Fitting a Helical Minibinder to an Arthropod GrpE Homolog

A long, nonpolar stretch of helix offers a binder plenty of surface to bury but few directional bonds to fix its position. The site on this arthropod GrpE protein homolog poses that problem, with leucine, valine and phenylalanine side chains bordered by charged and polar groups. All structures and binding outcomes described here come from a computer model, not from experiment.

The target sequence is MQKQIEEARVFGIQKFCKDLLDVADVLGSALSSVPKEAVTADNPHLQNLYTGLEMTQAQMQAVFRRHGLTQLNPIGLKFDPNEHQAVFVHHDATKEPGTVAVVSKIGYKLKDRTIRPAMVGVVERT

The starting binder, a minibinder of 91 residues, is SAEEEYRKKFLAPVGIPHNLAKNVYAIQKAAFADDPKMAAKIKKTMSDMFKKLAYIEAGAPLKEAEKIFTEDYEIMKEQLTLLGKQLKKLA

The two are predicted to dock like this:
Amino acid sequence: MQKQIEEARVFGIQKFCKDLLDVADVLGSALSSVPKEAVTADNPHLQNLYTGLEMTQAQMQAVFRRHGLTQLNPIGLKFDPNEHQAVFVHHDATKEPGTVAVVSKIGYKLKDRTIRPAMVGVVERT
Amino acid sequence: SAEEEYRKKFLAPVGIPHNLAKNVYAIQKAAFADDPKMAAKIKKTMSDMFKKLAYIEAGAPLKEAEKIFTEDYEIMKEQLTLLGKQLKKLA
């Protein structure tokens, strides 16, 4: 009974978190729309807005971590079909085959449960 | 003050240090000192997001939380998309 109640609570939080992941993606896309080289003190309005959004993203991720919601951003790691979804092949002779070269969409785990796989490009030789 | 009430109600329960929350708010307000409509949009977006996260941490009923976030997620995504466009315009 106690385990079933805890599992139902975790499952309810999982559904709730999926909608927040879309918000996190849009915030990430907003920050990615400007190259970091453009964020300088010579452009103070840009710097202030970018920095404020960047700190807001950091706060959001800190709240996620406190509730067991952590990112899957596996760039440079071996492809893991349990946690990653390969969505294209990446050709790069300088990297080991089966390595994640690109993360097109960050995945998430809630505690030990993958609730969204990372969408990745995987290195293939030749 | 409204800033202190916001901090005490929404930021403190999620473990955000008082100085960091004050600095984030001040930075975002200062970014649009000459554009009060944009500054108000930033404040509202951040306030709504942290309010919802604070209700999660406070153990709000899941049914009510799902309704609140479902209705507000599209607004938050639209406002963040607009802020992304503003970033590109400023660049």
């Amino acid at each position: 009974m106690q385990k079933q109640i805890e599992e139902a609570r975790v499952f309810g939080i999982q559904k709730f978190c999926k909608d927040l992941l879309d918000v996190a993606d849009v915030l990430g896309s907003a920050l990615s729309s400007v190259p970091k080289e453009a964020v300088t003190a010579d452009n103070p309005h840009l710097q202030n807005l970018y920095t404020g959004l960047e700190m807001t993203q950091a706060q959001m991720q800190a709240v996620f971590r406190r509730h067991g919601l952590t990112q899957l951003n596996p760039i440079g790691l071996k492809f893991d079909p349990n946690e990653h979804q390969a969505v294209f092949v990446h050709h790069d002779a300088t990297k080991e085959p089966g390595t994640v070269a690109v993360v097109s969409k960050i995945g998430y785990k809630l505690k030990d449960r993958t609730i969204r796989p990372a969408m990745v490009g995987v290195v293939e030789r030749t | 003050s409204a800033e202190e009430e916001y901090r005490k109600k929404f930021l403190a329960p999620v473990g955000i240090p008082h100085n960091l929350a004050k600095n984030v708010y001040a930075i975002q307000k200062a970014a649009f000192a000459d554009d009060p409509k944009m500054a108000a949009k930033i404040k509202k977006t951040m306030s709504d997001m942290f309010k919802k996260l604070a209700y999660i941490e406070a153990g709000a009923p899941l049914k009510e939380a799902e309704k609140i976030f479902t209705e507000d997620y599209e607004i938050m995504k639209e406002q963040l998309t607009l802020l992304g466009k503003q970033l590109k315009k400023l660049a």

At the outset, binder helix 1 touches target L49 and G52, and helix 2 covers the stretch from target T56 to H67. Helix 3 runs from target F16 past V23 and L27 to V34 and L46. Each design is built from, and compared with, the best so far, called the template.

The first design carries L80I, and predicted affinity falls. In helix 3, binder L80 rests against target V26 and L27, whereas the isoleucine variant has no reliable modelled placement. The two side chains are equally large and similarly nonpolar, so branching next to the backbone may be what fits poorly.

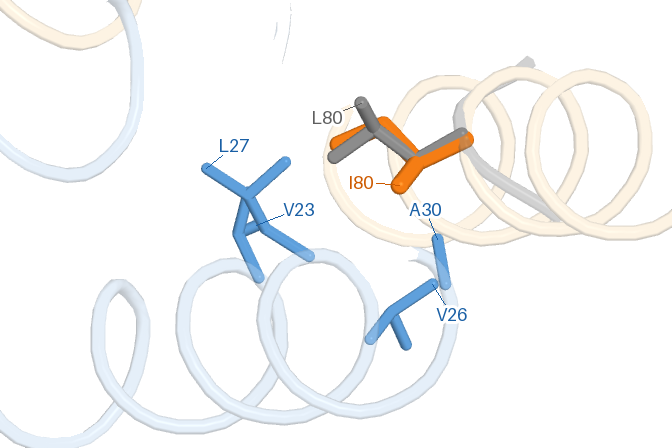
L80I near target V23, V26, L27 and A30, with the old side chain gray, the new one orange and target residues blue. Throughout, dashed lines are the polar contacts of just the one model drawn; the discussion ignores those that don't recur across predictions.

L20Q, in helix 1, is disfavored by the calculation. Binder L20 only grazes target Q59, yet with glutamine the model cannot settle on a complex. So light a contact explains little, though the position may need nonpolar character.

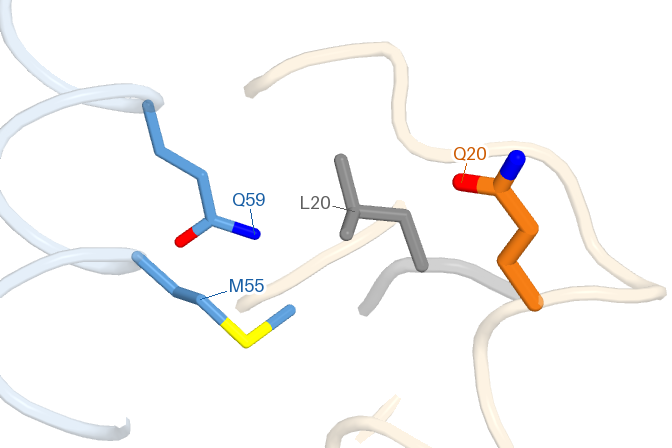
L20Q, overlaid on the template's pose, beside target M55 and Q59.

With L90V, the binder is predicted to bind worse, and its placement becomes uncertain. Near the end of helix 3, binder L90 lies against target H45 and L46 and forms a backbone hydrogen bond to N43. Valine has the same backbone groups, but it is shorter and less suited to a helix, and either could matter.

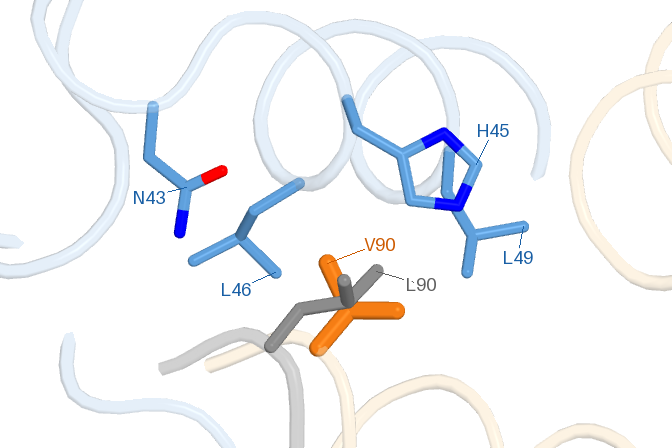
L90V with target N43, H45, L46 and L49.

A30L raises predicted affinity. The alanine in helix 1 hardly reaches target N48, while leucine packs against both N48 and L49, plausibly burying more nonpolar surface. The gain comes although binder A31 loses target L49, and binder M49 and F50 lose target M60 and T56, respectively. This design becomes the template.

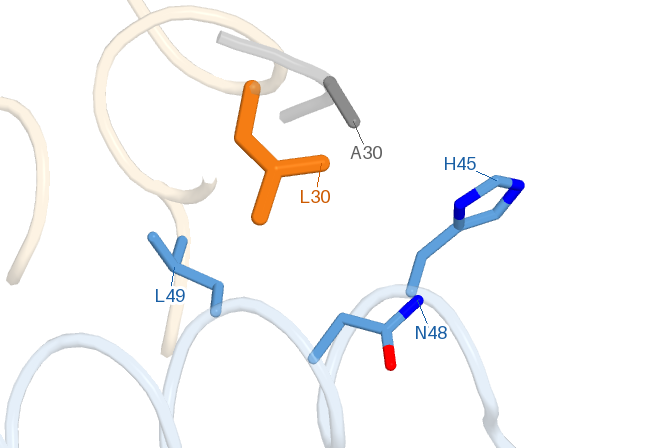
A30L near target H45, N48 and L49, with the earlier binder overlaid on the new pose.

Combining N19H, L80I and A91Y makes predicted affinity fall sharply. In the template, binder N19 meets target Q59, L80 meets L27, and the terminal A91 meets V34. The variant has no dependable pose. L80I was disfavored alone, but the effects of the two new rings cannot be separated from it.

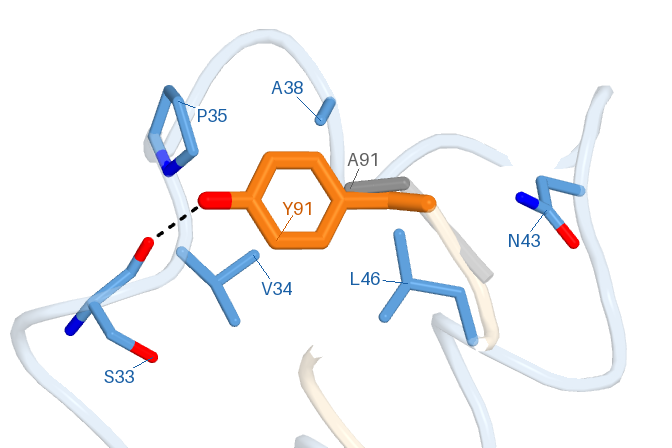
A91Y among target S33, V34, P35 and L46.

A54G is strongly disfavored by the calculation, which finds no convincing complex. Binder A54, in helix 2, touches target H67. Glycine removes that methyl group and makes the backbone more flexible, so a loosened helix may contribute as much as the missing contact.

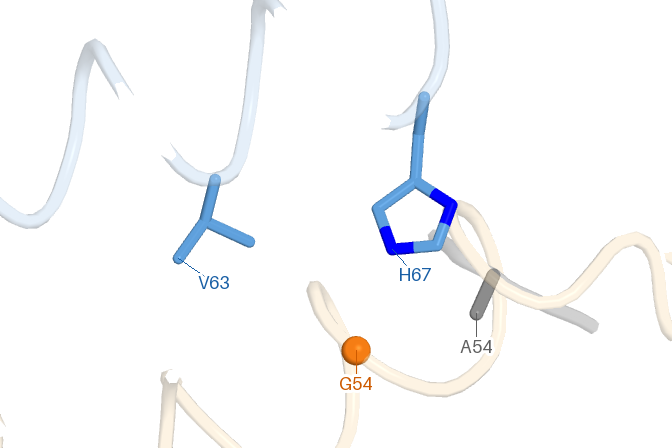
A54G, overlaid on the template's pose, near target V63 and H67.

The design with L53Y, A54G and E57D is predicted to bind much worse and cannot be placed with confidence. In the template, binder L53 nestles among target F16, L20, F64 and H67, while binder E57 touches H67 and forms a salt bridge with target K111. Tyrosine could crowd the cluster and aspartate could fall short of the lysine, but A54G alone already produces a large loss.

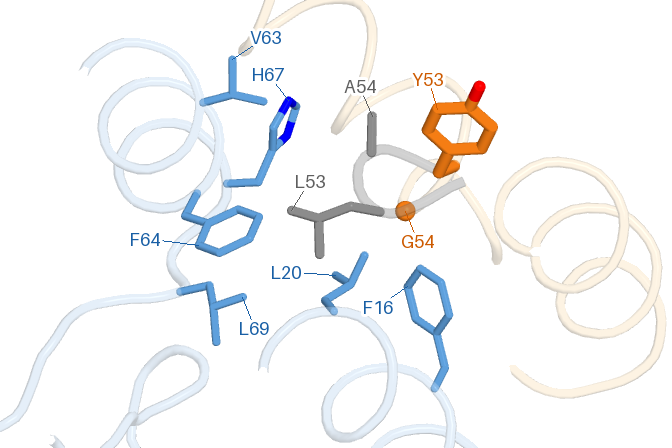
L53Y and A54G, overlaid on the template's pose, with target F16, L20, F64 and H67.

Predicted affinity drops steeply with L80E. The binder leucine lies on target L27, and the glutamate variant has no well-defined pose. Burying a carboxylate against hydrocarbon strips away its water without supplying a partner. Together with L80I, this suggests that both polarity and shape matter here.

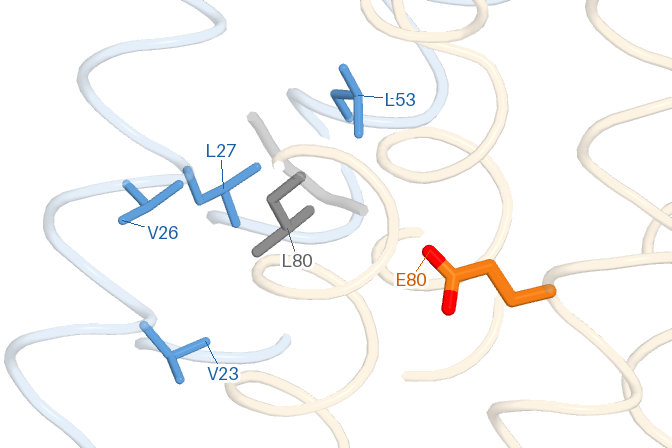
L80E, overlaid on the template's pose, facing target V23, V26, L27 and L53.

Y73L also fares far worse in the calculation, leaving the binding mode unresolved. In helix 3, binder Y73 spans target D19, L20 and V23. Leucine remains nonpolar, but probably cannot replace a broad ring whose polar tip is tolerable beside an aspartate.

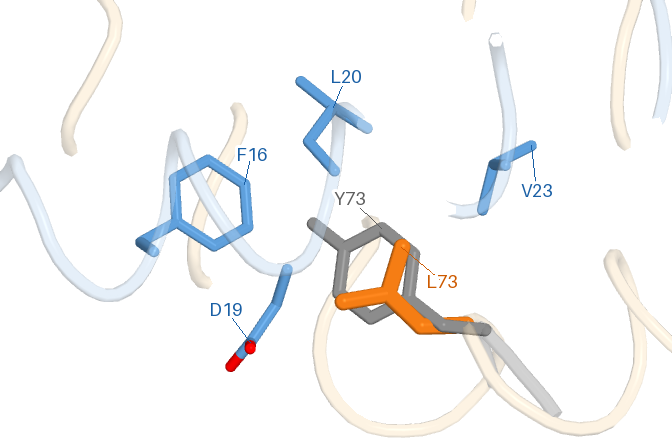
Y73L with target F16, D19, L20 and V23.

Together, K52V, I56K and Q86M bring a large fall in predicted affinity, with no trustworthy pose. In the template, binder K52 and I56 both lean on target F16, I56 also reaches target I13, and binder Q86 skims target L49. Putting a charge at position 56 is a plausible liability, though this design does not isolate it.

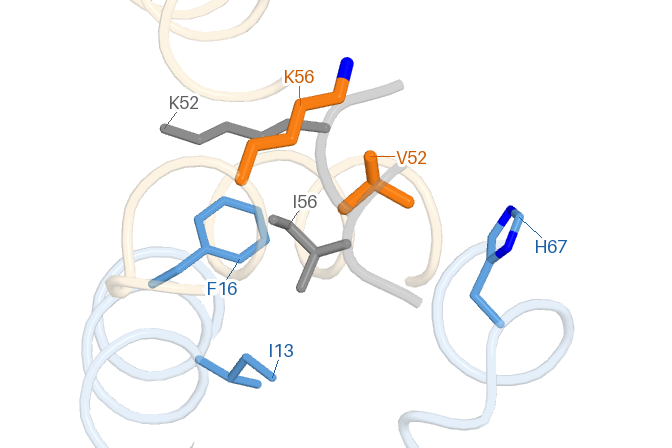
I56K and K52V, overlaid on the template's pose, near target I13, F16 and H67.

The combination of N23E, L30D and E57D is predicted to bind worse, and the binder shifts on the target. Binder N23 had hydrogen-bonded to target T56 and the backbone of M55; the glutamate instead pairs with target R66. Binder D30 loses the leucine's packing on target N48 and L49, and D57 gives up the salt bridge to target K111 while hydrogen-bonding to H67. The new polar interactions apparently do not repay what is lost.

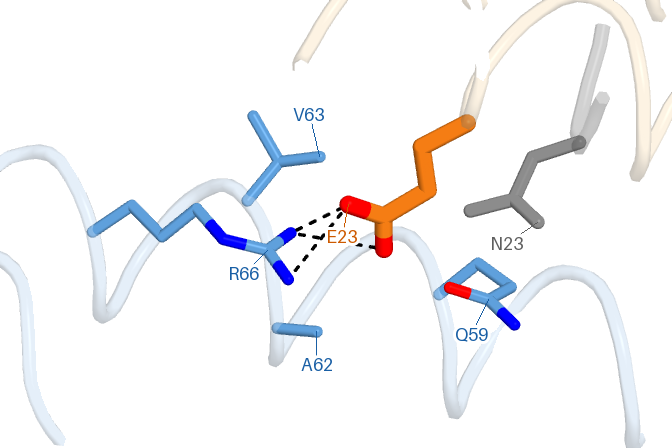
N23E near target Q59, V63 and R66, with the template overlaid on the new pose.

The calculation heavily disfavors K52V, I56M and L80M together and yields no reliable complex. These replace binder side chains resting on target F16, on I13 and F16, and on L27, respectively. All the replacements are nonpolar, so hydrophobicity alone seems insufficient, but no one substitution can be blamed.

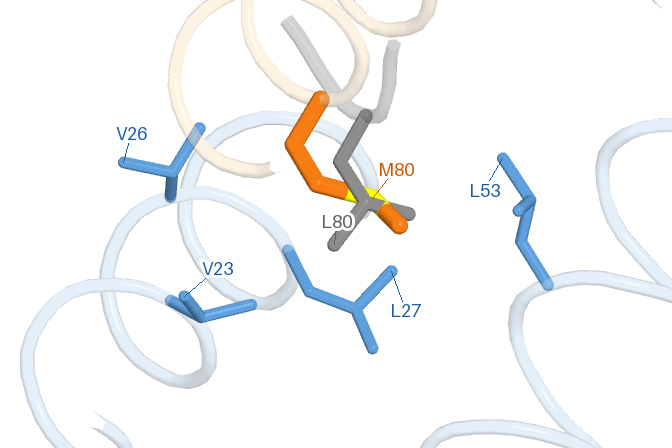
L80M with target V23, V26, L27 and L53.

L53N lowers predicted affinity greatly, and the pose is again uncertain. The binder leucine fills the space among target F16, L20, F64 and H67. Asparagine is similar in outline, but its amide needs hydrogen bonds that this largely nonpolar cluster is unlikely to provide.

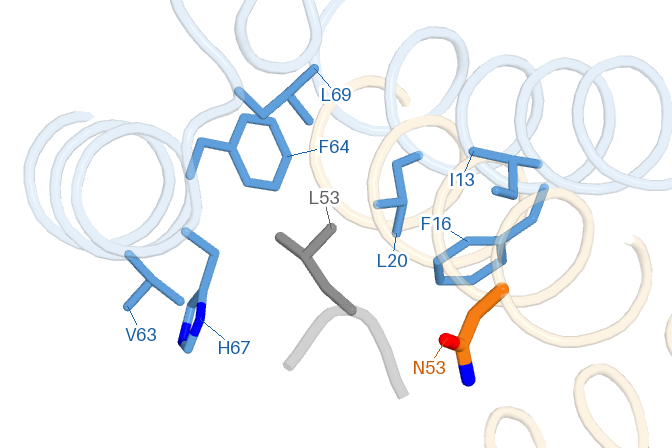
L53N, overlaid on the template's pose, amid target F16, L20, F64 and H67.

With P13L, L20F and T81V, predicted affinity rises markedly. In helix 1, binder P13 had no persistent contact, whereas leucine packs against target I13 and C17. Binder F20 covers target T56 and M60, where the leucine had met Q59. Position 81 only brushes target V26, before and after.

Elsewhere, binder Y6, F10 and A31 gain target I13, F16 and L49, respectively, while binder L62 loses target F16 and L87 loses target Y50 and L53. Broader packing by helix 1, perhaps helped by removing a proline, is a reasonable explanation, although the substitutions share the credit. This design becomes the template.

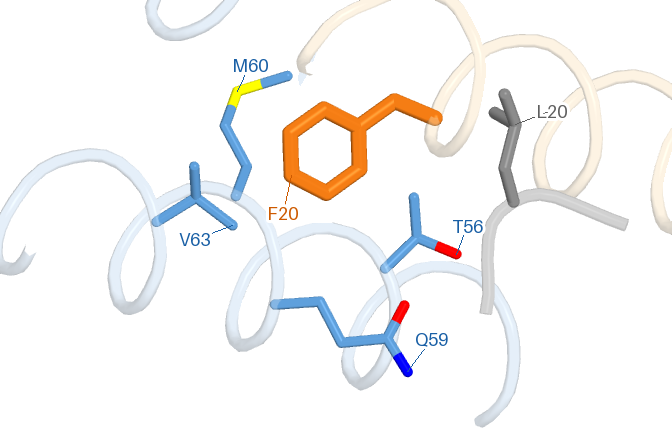
L20F near target T56, Q59, M60 and V63, with the earlier binder overlaid on the new pose.

P17N leaves predicted affinity about the same. The helix 1 proline has no lasting contact, and asparagine just grazes target L20. Binder L13 and Y73 gain contact with target F16, but binder I27 loses target L49 and K77 loses its salt bridge to target D22. These changes may offset one another, and the template stays.

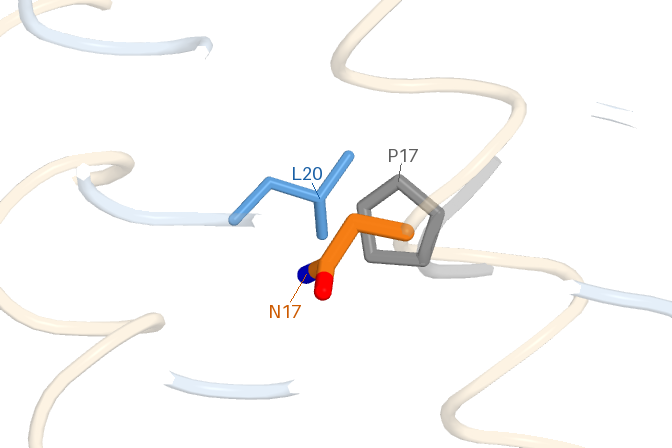
P17N beside target L20.

The calculation is essentially indifferent to M38Q, which is not kept. Neither side chain at this helix 2 position makes steady contact with the target, which probably explains the tolerance.

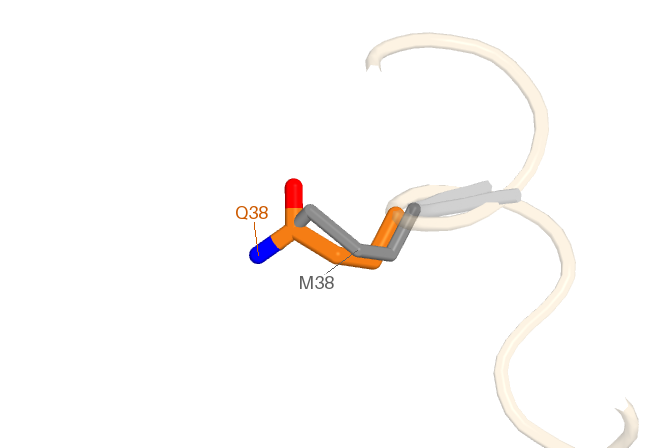
M38Q, with no target residue near enough to draw.

D72N is likewise predicted to bind about as well as the template and is set aside. Although it neighbors binder Y73, neither the aspartate nor the asparagine engages the target, so removing the charge breaks no interface contact.

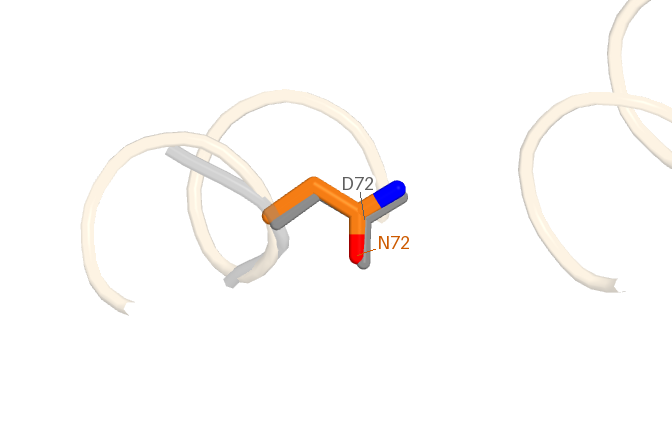
D72N, with no target residue in drawing range.

Predicted affinity falls with Y6F, I27V and E66D. Binder F6 keeps target I13 and adds R9, while binder D66 keeps target F16 and gains a salt bridge to K15. Binder I27, however, had covered target L49, G52 and L53, and valine no longer reaches L53. A glycine leaves room for a facing side chain, so underfilling that space may explain the loss, though I27V is not tested alone.

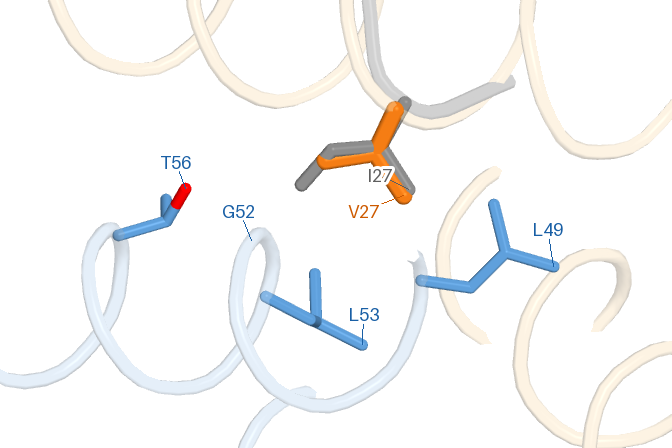
I27V facing target L49, G52, L53 and T56.

F10W, I16L and L87G together make little difference to predicted affinity. Binder W10 stays on target F16, and binder position 16 exchanges target L20 for M60 and F64 while keeping V63. Binder G87 scarcely reaches target V34, L46 and L49, which the leucine packed against. Gains in one place may mask losses in another, so L87 is not shown to be dispensable. The template is retained.

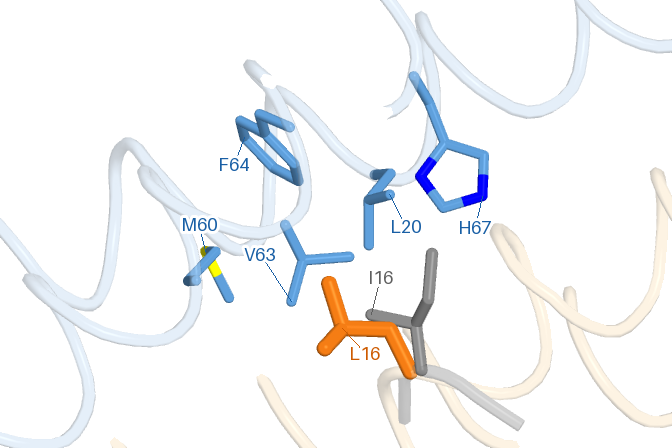
I16L among target L20, M60, V63 and F64.

The best design overall carries A30L, P13L, L20F and T81V. It is predicted to bind far better than the starting binder, through a confidently modelled interface.

Its sequence is SAEEEYRKKFLALVGIPHNFAKNVYAIQKLAFADDPKMAAKIKKTMSDMFKKLAYIEAGAPLKEAEKIFTEDYEIMKEQLVLLGKQLKKLA

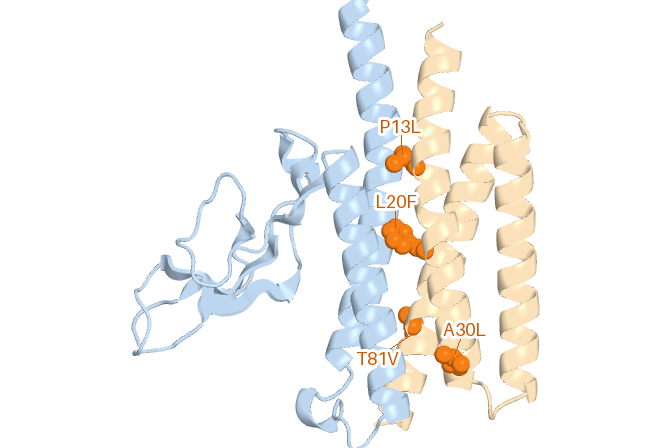
The final complex, with the target pale blue, the binder pale orange and side chains that differ from the start as orange spheres.

For this target, the predictions favor extended nonpolar coverage, carried in the final design by helices 1 and 3. In helix 1, binder Y6, F10 and L13 cover target I13, F16 and C17, and I16 and F20 cover target L20, V63, T56 and M60. Sizable aliphatic side chains at binder positions 27 and 30 suit the surface around target L49. In helix 3, the favored residues are a broad ring at 73, over target L20 and V23, and leucines at 80, against target V26 and L27, and at 90, beside target H45. Binder F69, L83 and L87 extend this packing, while binder N23 and K77 supply polar links to target Q59 and D22.

The calculations disfavor the polar replacements tried at binder positions 20, 53 and 80, glycine at 54, and even the conservative L80I and L90V, although helix 2 was probed at 53 and 54 only while it lay at the interface. New salt bridges do not rescue the designs that give up nonpolar packing, so the modelled preference is to fit the hydrophobic surface closely and keep charges at its edge.